# Reading a nanobody interface on a Streptomyces CPCC protein

The surface this nanobody covers is a largely helical patch on a cysteine-rich CPCC domain-containing protein from Streptomyces, where small nonpolar side chains mix with charged ones. All structures and binding effects described here are computed estimates that only experiments could confirm.

Target sequence: MNKDPEYVCRICGFDFEDVATWECGFPQYVICICCGMESGLEDTDLEKVRNYRAEWVANGALWASPRHQPENWDVLAQMANISAGWR

Starting nanobody: QVQLVESGGGSVQAGGSLRLSCAASGRTDDSYVMAWFRQAPGKERENVAVIIFFNDSTYYAESVKGRFTISRDNAKNTVYLQMNSLKPEDTAVYYCAAVDLRSLGSGYPDSYDYWGQGTQVTVSS

In silico complex, binder last:
């Protein structure tokens, strides 16, 4: 049983820093400002995570909140934050 | 910088199988996404399958799920589309496309930067 909080979006690797997206196996229903995934919806298992990620990339890897997109955003560096179990 | 060449198209009876290949010349690394598109006469080009090189995640259009499989051979720098249980509505020109995620900017999602010449697939009833 993994009790550690997850601060990184399972889909796109966005780091929420101090806001947990999942805690003690329970979703916190946080909406990722990058990929738009709400924790607990389509990120509950690896197949769903990979499907959403592939669709997000196919549609342009667009930010759900474009004003938060960093200048010189490096999507590959961000995706490297994804833990091994969710790649 | 990347050049894509499709092969494997042809004519087949409904229910048959074909395997398309897309050979990439030039460097493609973990930052790349490759996709298959198709365009039937009088229709808009549509995305069929996507593979993300970062972790080989795949996406399929609903019309081909369970019948088509995208895969790659990194050693040969080649992406494949295995097409099974083909139907006459799969008749189209199939295109391979690629984009480097690090070069994404405004104008995505129509910003696949590299396209092949296309290969014709014809499925007769």
């Amino acid at each position: 049983m993994n009790k550690d909080p997850e601060y990184v979006c399972r889909i796109c690797g966005f780091d929420f820093e101090d806001v947990a997206t999942w805690e003690c196996g329970f979703p916190q229903y946080v909406i990722c400002i990058c990929c738009g995934m709400e924790s607990g919806l389509e990120d509950t298992d690896l197949e769903k995570v990979r499907n959403y990620r592939a669709e997000w990339v196919a549609n342009g890897a667009l930010w759900a909140s474009p004003r938060h997109q960093p200048e010189n955003w490096d999507v590959l560096a961000q995706m490297a934050n994804i833990s091994a179990g969710w790649r | 910088q990347v050049q894509l060449v499709e092969s494997g198209g042809g004519s087949v009876q409904a229910g048959g199988s074909l395997r398309l290949s897309c050979a990439a010349s030039g460097r493609t690394d973990d930052s790349y996404v490759m996709a298959w598109f198709r365009q039937a006469p009088g229709k808009e080009r549509e995305n069929v399958a996507v593979i993300i090189f970062f972790n080989d995640s795949t996406y399929y259009a609903e019309s081909v799920k369970g019948r088509f499989t995208i895969s790659r051979d990194n050693a040969k720098n080649t992406v494949y589309l295995q097409m099974n249980s083909l139907k006459p509505e799969d008749t189209a020109v199939y295109y391979c496309a690629a984009v480097d995620l690090r070069s994404l900017g405004s104008g995505y999602p129509d910003s696949y930067d590299y396209w092949g010449q296309g290969t014709q697939v014809t499925v007769s009833s």

Residues are numbered sequentially along each chain, without an antibody numbering scheme. At the start, the binder's CDR2 region lies against target Arg53, Ala54, Glu55, Val57 and Ala58 and extends to Leu76, Met79 and Arg87. CDR1 adds a contact with target Val57, while CDR3 reaches Val57, Asn59, Val75 and Leu76. Each mutant is built from, and compared with, the best design so far, called the template.

## CDR2 and the middle of CDR3

Binder Asn55, in CDR2, rests against target Arg87, so what happens when N55R gives it a long, positive side chain? The replacement is predicted to weaken binding, and the mutant has no reliable placement on the target. Repulsion between the arginines is a plausible cause.

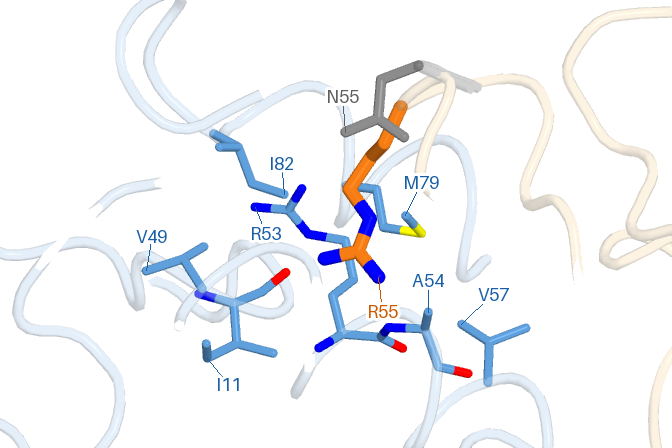
N55R is overlaid on the template's pose near target Arg53, Met79 and Ile82, with the old side chain gray, the new one orange and target residues blue. Only one of the repeated predictions is pictured each time, with dashes for its possible hydrogen bonds; the text follows the consensus of the predictions, so the two can differ.

How does the binder respond to V50I, N55T, R102P and L104Y together? In CDR2, Val50 contacts target Ala58 and Asn55 contacts Arg87; in CDR3, Arg102 meets target Leu76 and Leu104 grazes Gly60 and Ala61. This mutant ranks lower. Its binding geometry is uncertain, and no single replacement can be blamed.

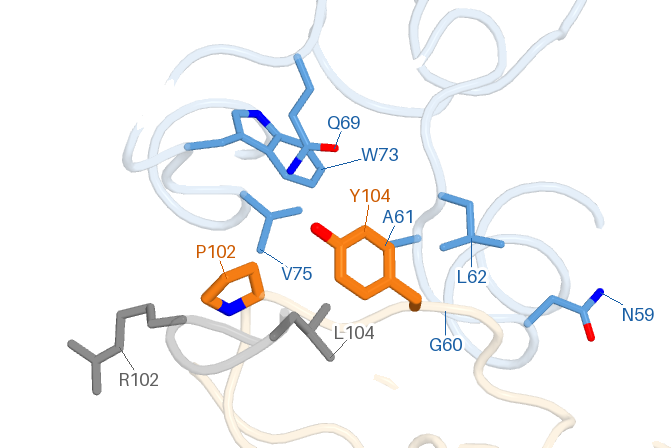
R102P and L104Y are overlaid on the template's pose near target Gly60, Ala61 and Val75.

Binder Leu104 only brushes the target loop at Gly60 and Ala61, so what does L104P do alone? It is predicted to be deleterious, with no dependable pose. Proline restricts the backbone and shortens the side chain, either of which might disturb this part of CDR3.

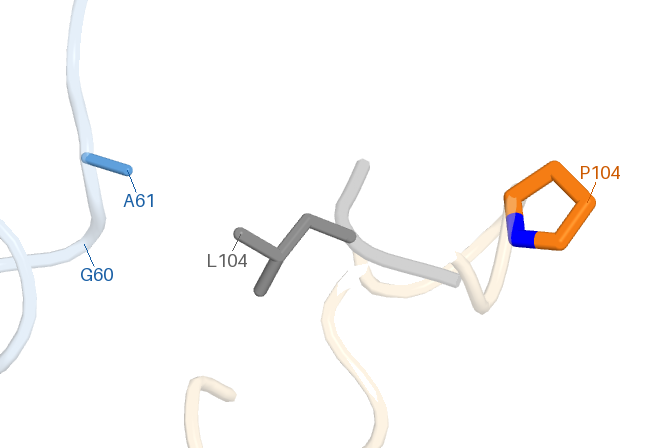
L104P is overlaid on the template's pose beside target Gly60 and Ala61.

And if L104N puts a polar amide at that same light contact? This too is computed to be unfavorable, and the pose is again unresolved. Both results suggest that leucine's size and nonpolar character matter more than its faint contact implies.

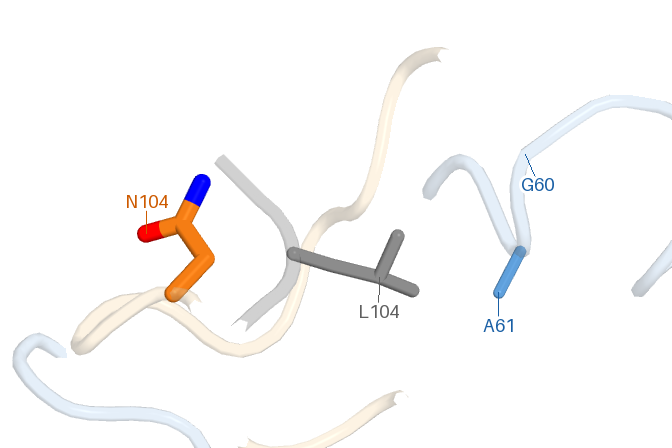
L104N is overlaid on the template's pose next to target Gly60 and Ala61.

Binder Tyr59 lays its ring against target Ala54 and Glu55, so how does a lysine fare there in Y59K? The mutant is predicted to destabilize the complex and cannot be placed with confidence. Although lysine could pair with the glutamate, this helix also carries Arg50 and Arg53, which may make positive charge unwelcome.

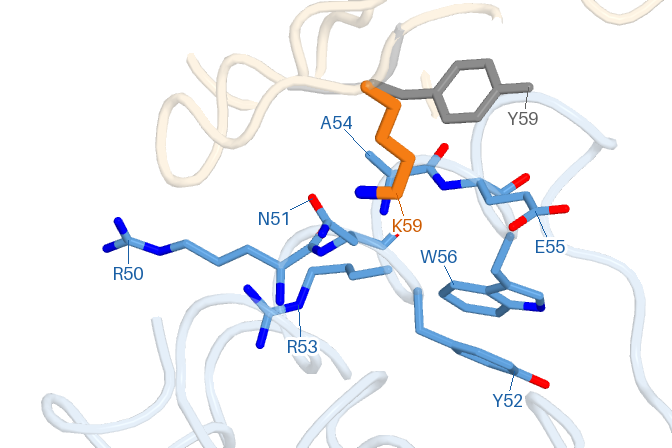
Y59K is overlaid on the template's pose along the target helix bearing Arg53, Ala54 and Glu55.

In CDR3, binder Tyr108 skims target Asn59 and Leu62; what follows when Y108W enlarges its ring? The replacement is predicted to strengthen binding, and this mutant becomes the template. The pose shifts, bringing the tryptophan against target Val57, Gly60 and Ala61, while binder Val33 loses its contact with Val57. The broader ring probably covers this shallow, nonpolar surface better in the new arrangement.

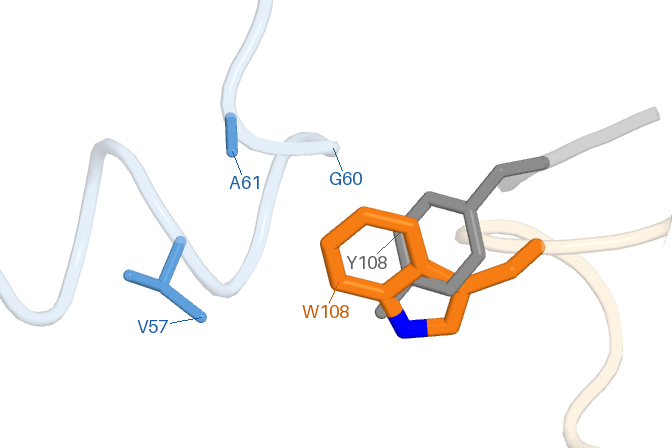
Y108W is shown with target Val57, Gly60 and Ala61, the old binder overlaid on the new pose.

## The helix face and the CDR1 edge

What does a large ring do at binder Thr58, which makes only glancing contact with target Ala54? T58Y ranks lower than the template and yields no trustworthy pose. The contacts offer no clear explanation.

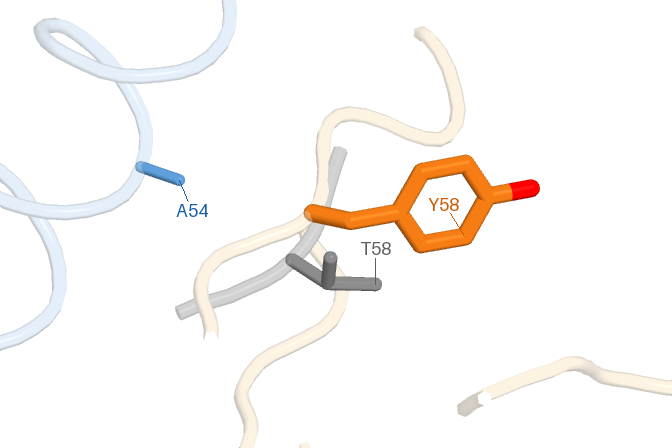
T58Y is shown beside target Ala54.

Binder Tyr59 now covers target Ala54, Glu55 and Ala58, so how does the smaller ring of Y59H compare? It is predicted to weaken binding, and the placement becomes uncertain. Histidine is more polar and can take up a proton, which may suit the two alanines and the nearby arginines poorly.

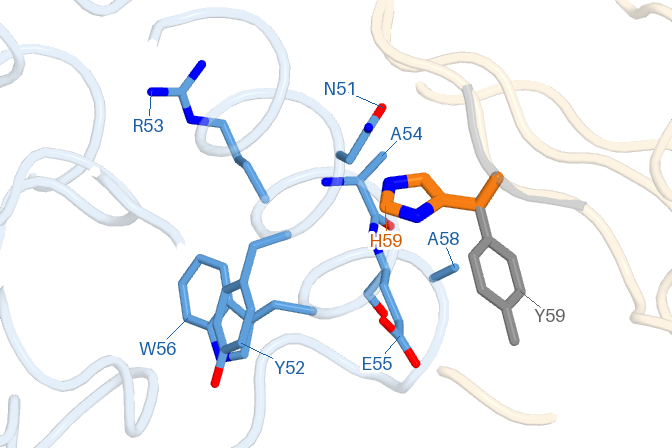
Y59H is overlaid on the template's pose near target Ala54, Glu55 and Ala58.

In CDR1, binder Ser31 lightly touches target Leu76; what comes of adding a negative charge with S31E? The mutant is predicted to be strongly deleterious, and no convincing pose emerges. A carboxylate pressed toward leucine could lose its surrounding water without gaining a charged partner.

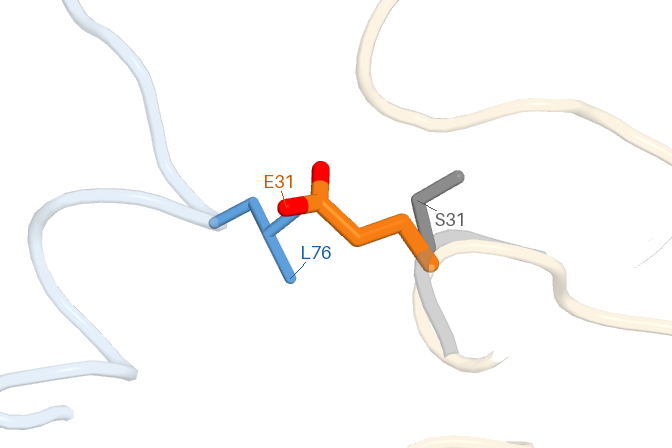
S31E is overlaid on the template's pose beside target Leu76.

What if Y59T removes the binder's ring over target Ala54, Glu55 and Ala58 altogether? The change is predicted to be neutral, so the template keeps its tyrosine. Threonine holds on to Ala54 and donates a hydrogen bond to Glu55, which may offset the lost packing. An aromatic ring thus seems dispensable here, provided an uncharged substitute still fits the helix.

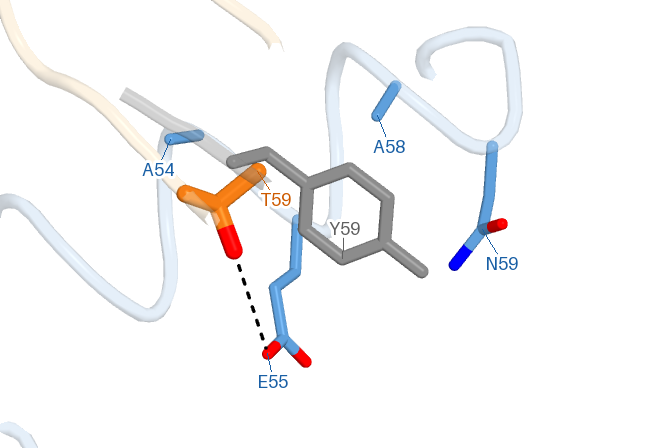
Y59T is shown with target Ala54, Glu55, Ala58 and Asn59.

## CDR2 beside the target's arginines

Binder Asn55 still leans on target Arg87, so what does N55D do by changing its charge while keeping nearly the same shape? It is predicted to stabilize the complex substantially, and the mutant becomes the template. The aspartate forms a salt bridge with target Arg53, makes a backbone hydrogen bond with Arg50, and packs against Arg50 and Arg87. A compact negative group appears to complement this positive cluster, in keeping with the poor showing of arginine at the same position.

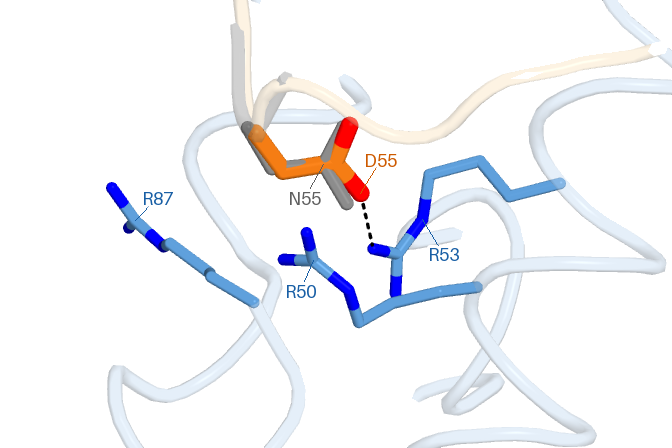
N55D is shown among target Arg50, Arg53 and Arg87.

How does a large aromatic surface, introduced by D55W, compare with the aspartate's salt bridge to target Arg53 and its contacts with Arg50 and Arg87? The mutant ranks far lower. In a shifted pose, tryptophan lies against target Arg53, Met79, Ile82 and Arg87, and neighboring binder residues trade contacts, with Phe54 leaving target Met79 for Leu76. The new packing apparently cannot repay the loss of the salt bridge and hydrogen bond.

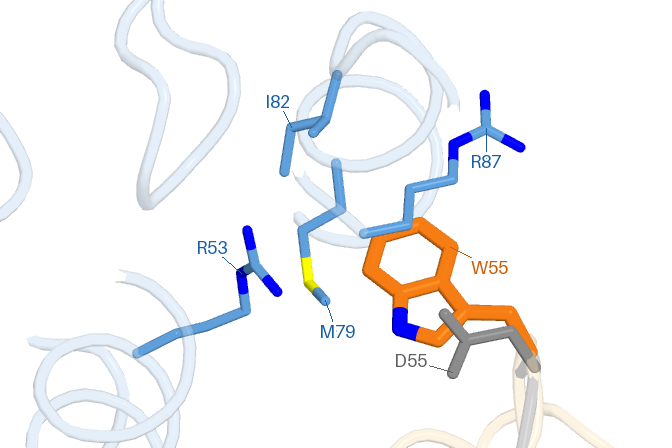
D55W is shown with target Arg53, Met79, Ile82 and Arg87, the old binder overlaid on the new pose.

Glutamine can form hydrogen bonds, so what happens when D55Q puts it in the aspartate's place among those three target arginines? The replacement is computed to be highly unfavorable and leaves the pose undefined. Glutamine is longer and uncharged, and since asparagine also trails aspartate, the missing charge is the likeliest reason.

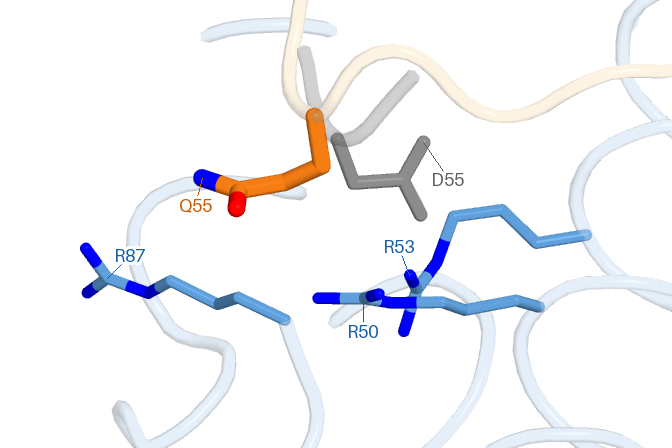
D55Q is shown near target Arg50, Arg53 and Arg87.

## The nonpolar patch and CDR3

What is the joint effect of F54L, S106R, S111P and Y112W? Binder Phe54, in CDR2, sits against target Arg53, Met79, Ile82 and Arg87, whereas the three CDR3 residues have no steady contact with the target. The combination is predicted to be beneficial, and all four replacements enter the template.

Binder Leu54 settles on target Leu76 and Met79, Pro111 meets Ala58 and Gly60, and Trp112 packs against Ala58 while hydrogen bonding to its backbone. Arg106 finds no lasting partner. Elsewhere, binder Val33 regains target Val57, binder Ser57 hydrogen bonds to Arg53, and Leu101 reaches Met79. Contacts are lost between binder Ser31 and target Leu76, Tyr59 and Ala58, and Trp108 and Gly60. Better nonpolar matching and the added hydrogen bonds may explain the gain, but no replacement can be credited alone.

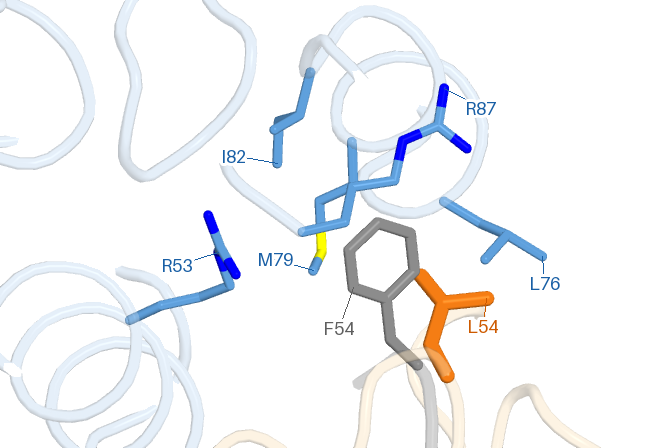
F54L is shown with target Arg53, Leu76, Met79, Ile82 and Arg87.

Where do S57A, L101F, L104V and P109T take the design? Binder Ser57 touches target Arg50 and hydrogen bonds to Arg53, Leu101 contacts target Val57 and Met79, Leu104 rests on Ala61, and Pro109 brushes target Ala58, Asn59, Gly60 and Leu62. Together the replacements are predicted to weaken binding sharply, leaving no reliable pose. Losing the serine hydroxyl, crowding position 101 or reshaping CDR3 could each contribute, and their effects cannot be separated.

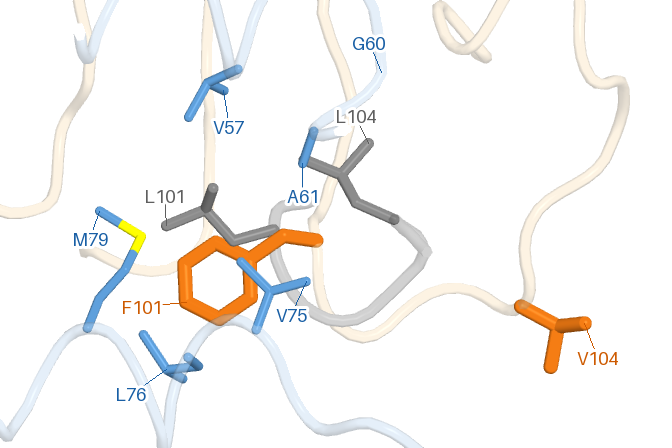
L101F and L104V are overlaid on the template's pose near target Val57, Ala61 and Met79.

Binder Gly107 just grazes target Leu62, so what does it mean to give it a ring through G107F? The mutant ranks lower. Phenylalanine still only grazes Leu62. Binder Leu104 and Gly105 gain contacts with target Gly60, the latter through a hydrogen bond between backbones, but Pro111 loses target Ala58. The loop may rely on glycine's flexibility, and the ring buries little in return.

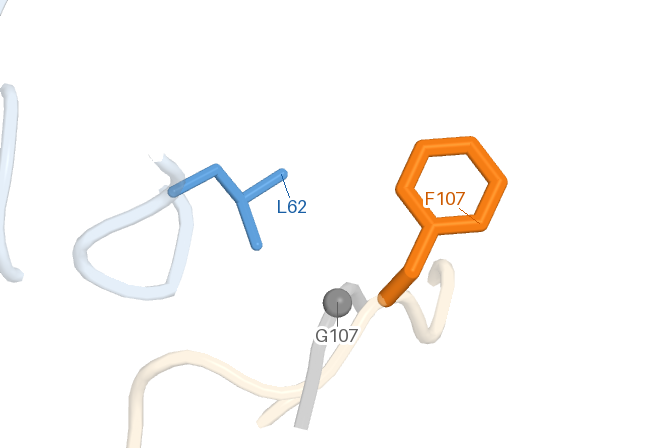
G107F is shown beside target Leu62.

Binder Trp108 now only skims target Asn59, Gly60 and Leu62; how much does W108K change? The effect is predicted to be neutral, and the template stands. Lysine makes no steady contact, while binder Leu104 gains target Gly60 and Pro111 loses Ala58. Tryptophan's earlier advantage probably depended on packing that has faded since Pro111 and Trp112 arrived nearby.

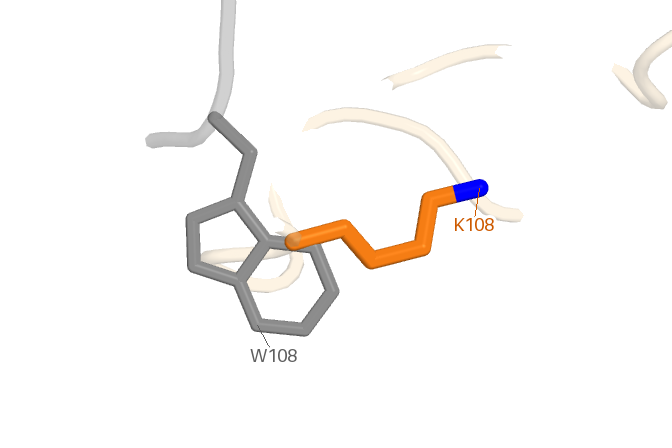
W108K is shown with the old binder overlaid on the new pose and no target residue close enough to draw.

## What this surface favors

The best design carries F54L, N55D, S106R, Y108W, S111P and Y112W. It ranks far higher than the starting nanobody, and its interface is predicted with confidence.

Best design: QVQLVESGGGSVQAGGSLRLSCAASGRTDDSYVMAWFRQAPGKERENVAVIIFLDDSTYYAESVKGRFTISRDNAKNTVYLQMNSLKPEDTAVYYCAAVDLRSLGRGWPDPWDYWGQGTQVTVSS

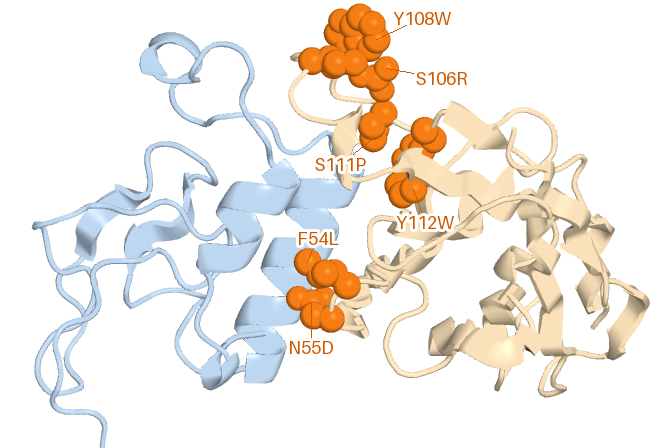
The whole complex is shown with the target pale blue, the binder pale orange and side chains that differ from the start as orange spheres.

The predictions most clearly favor a short, negative side chain at binder position 55, facing target Arg50, Arg53 and Arg87, with binder Ser57 supplying another hydrogen bond to Arg53. Beside this cluster, the modelled interface is mostly nonpolar. Binder Val33, Val50, Ile52 and Leu101 cover target Ala54, Val57 and Ala58, while Leu54, Leu101 and Arg102 reach Leu76 and Met79. Binder Pro111 and Trp112 close over target Ala58, Leu104 rests on Ala61, and Gly105 makes a backbone hydrogen bond with Gln69. Many of these roles rest on contacts alone or on combined replacements.

Binder position 59 accepts tyrosine or threonine, and position 108 seems to reward a large ring only when it can pack. The predictions argue against positive, bulky or uncharged substitutes for Asp55, lysine or histidine at 59, glutamate at 31, proline or asparagine at 104, and large rings at 58 or 107.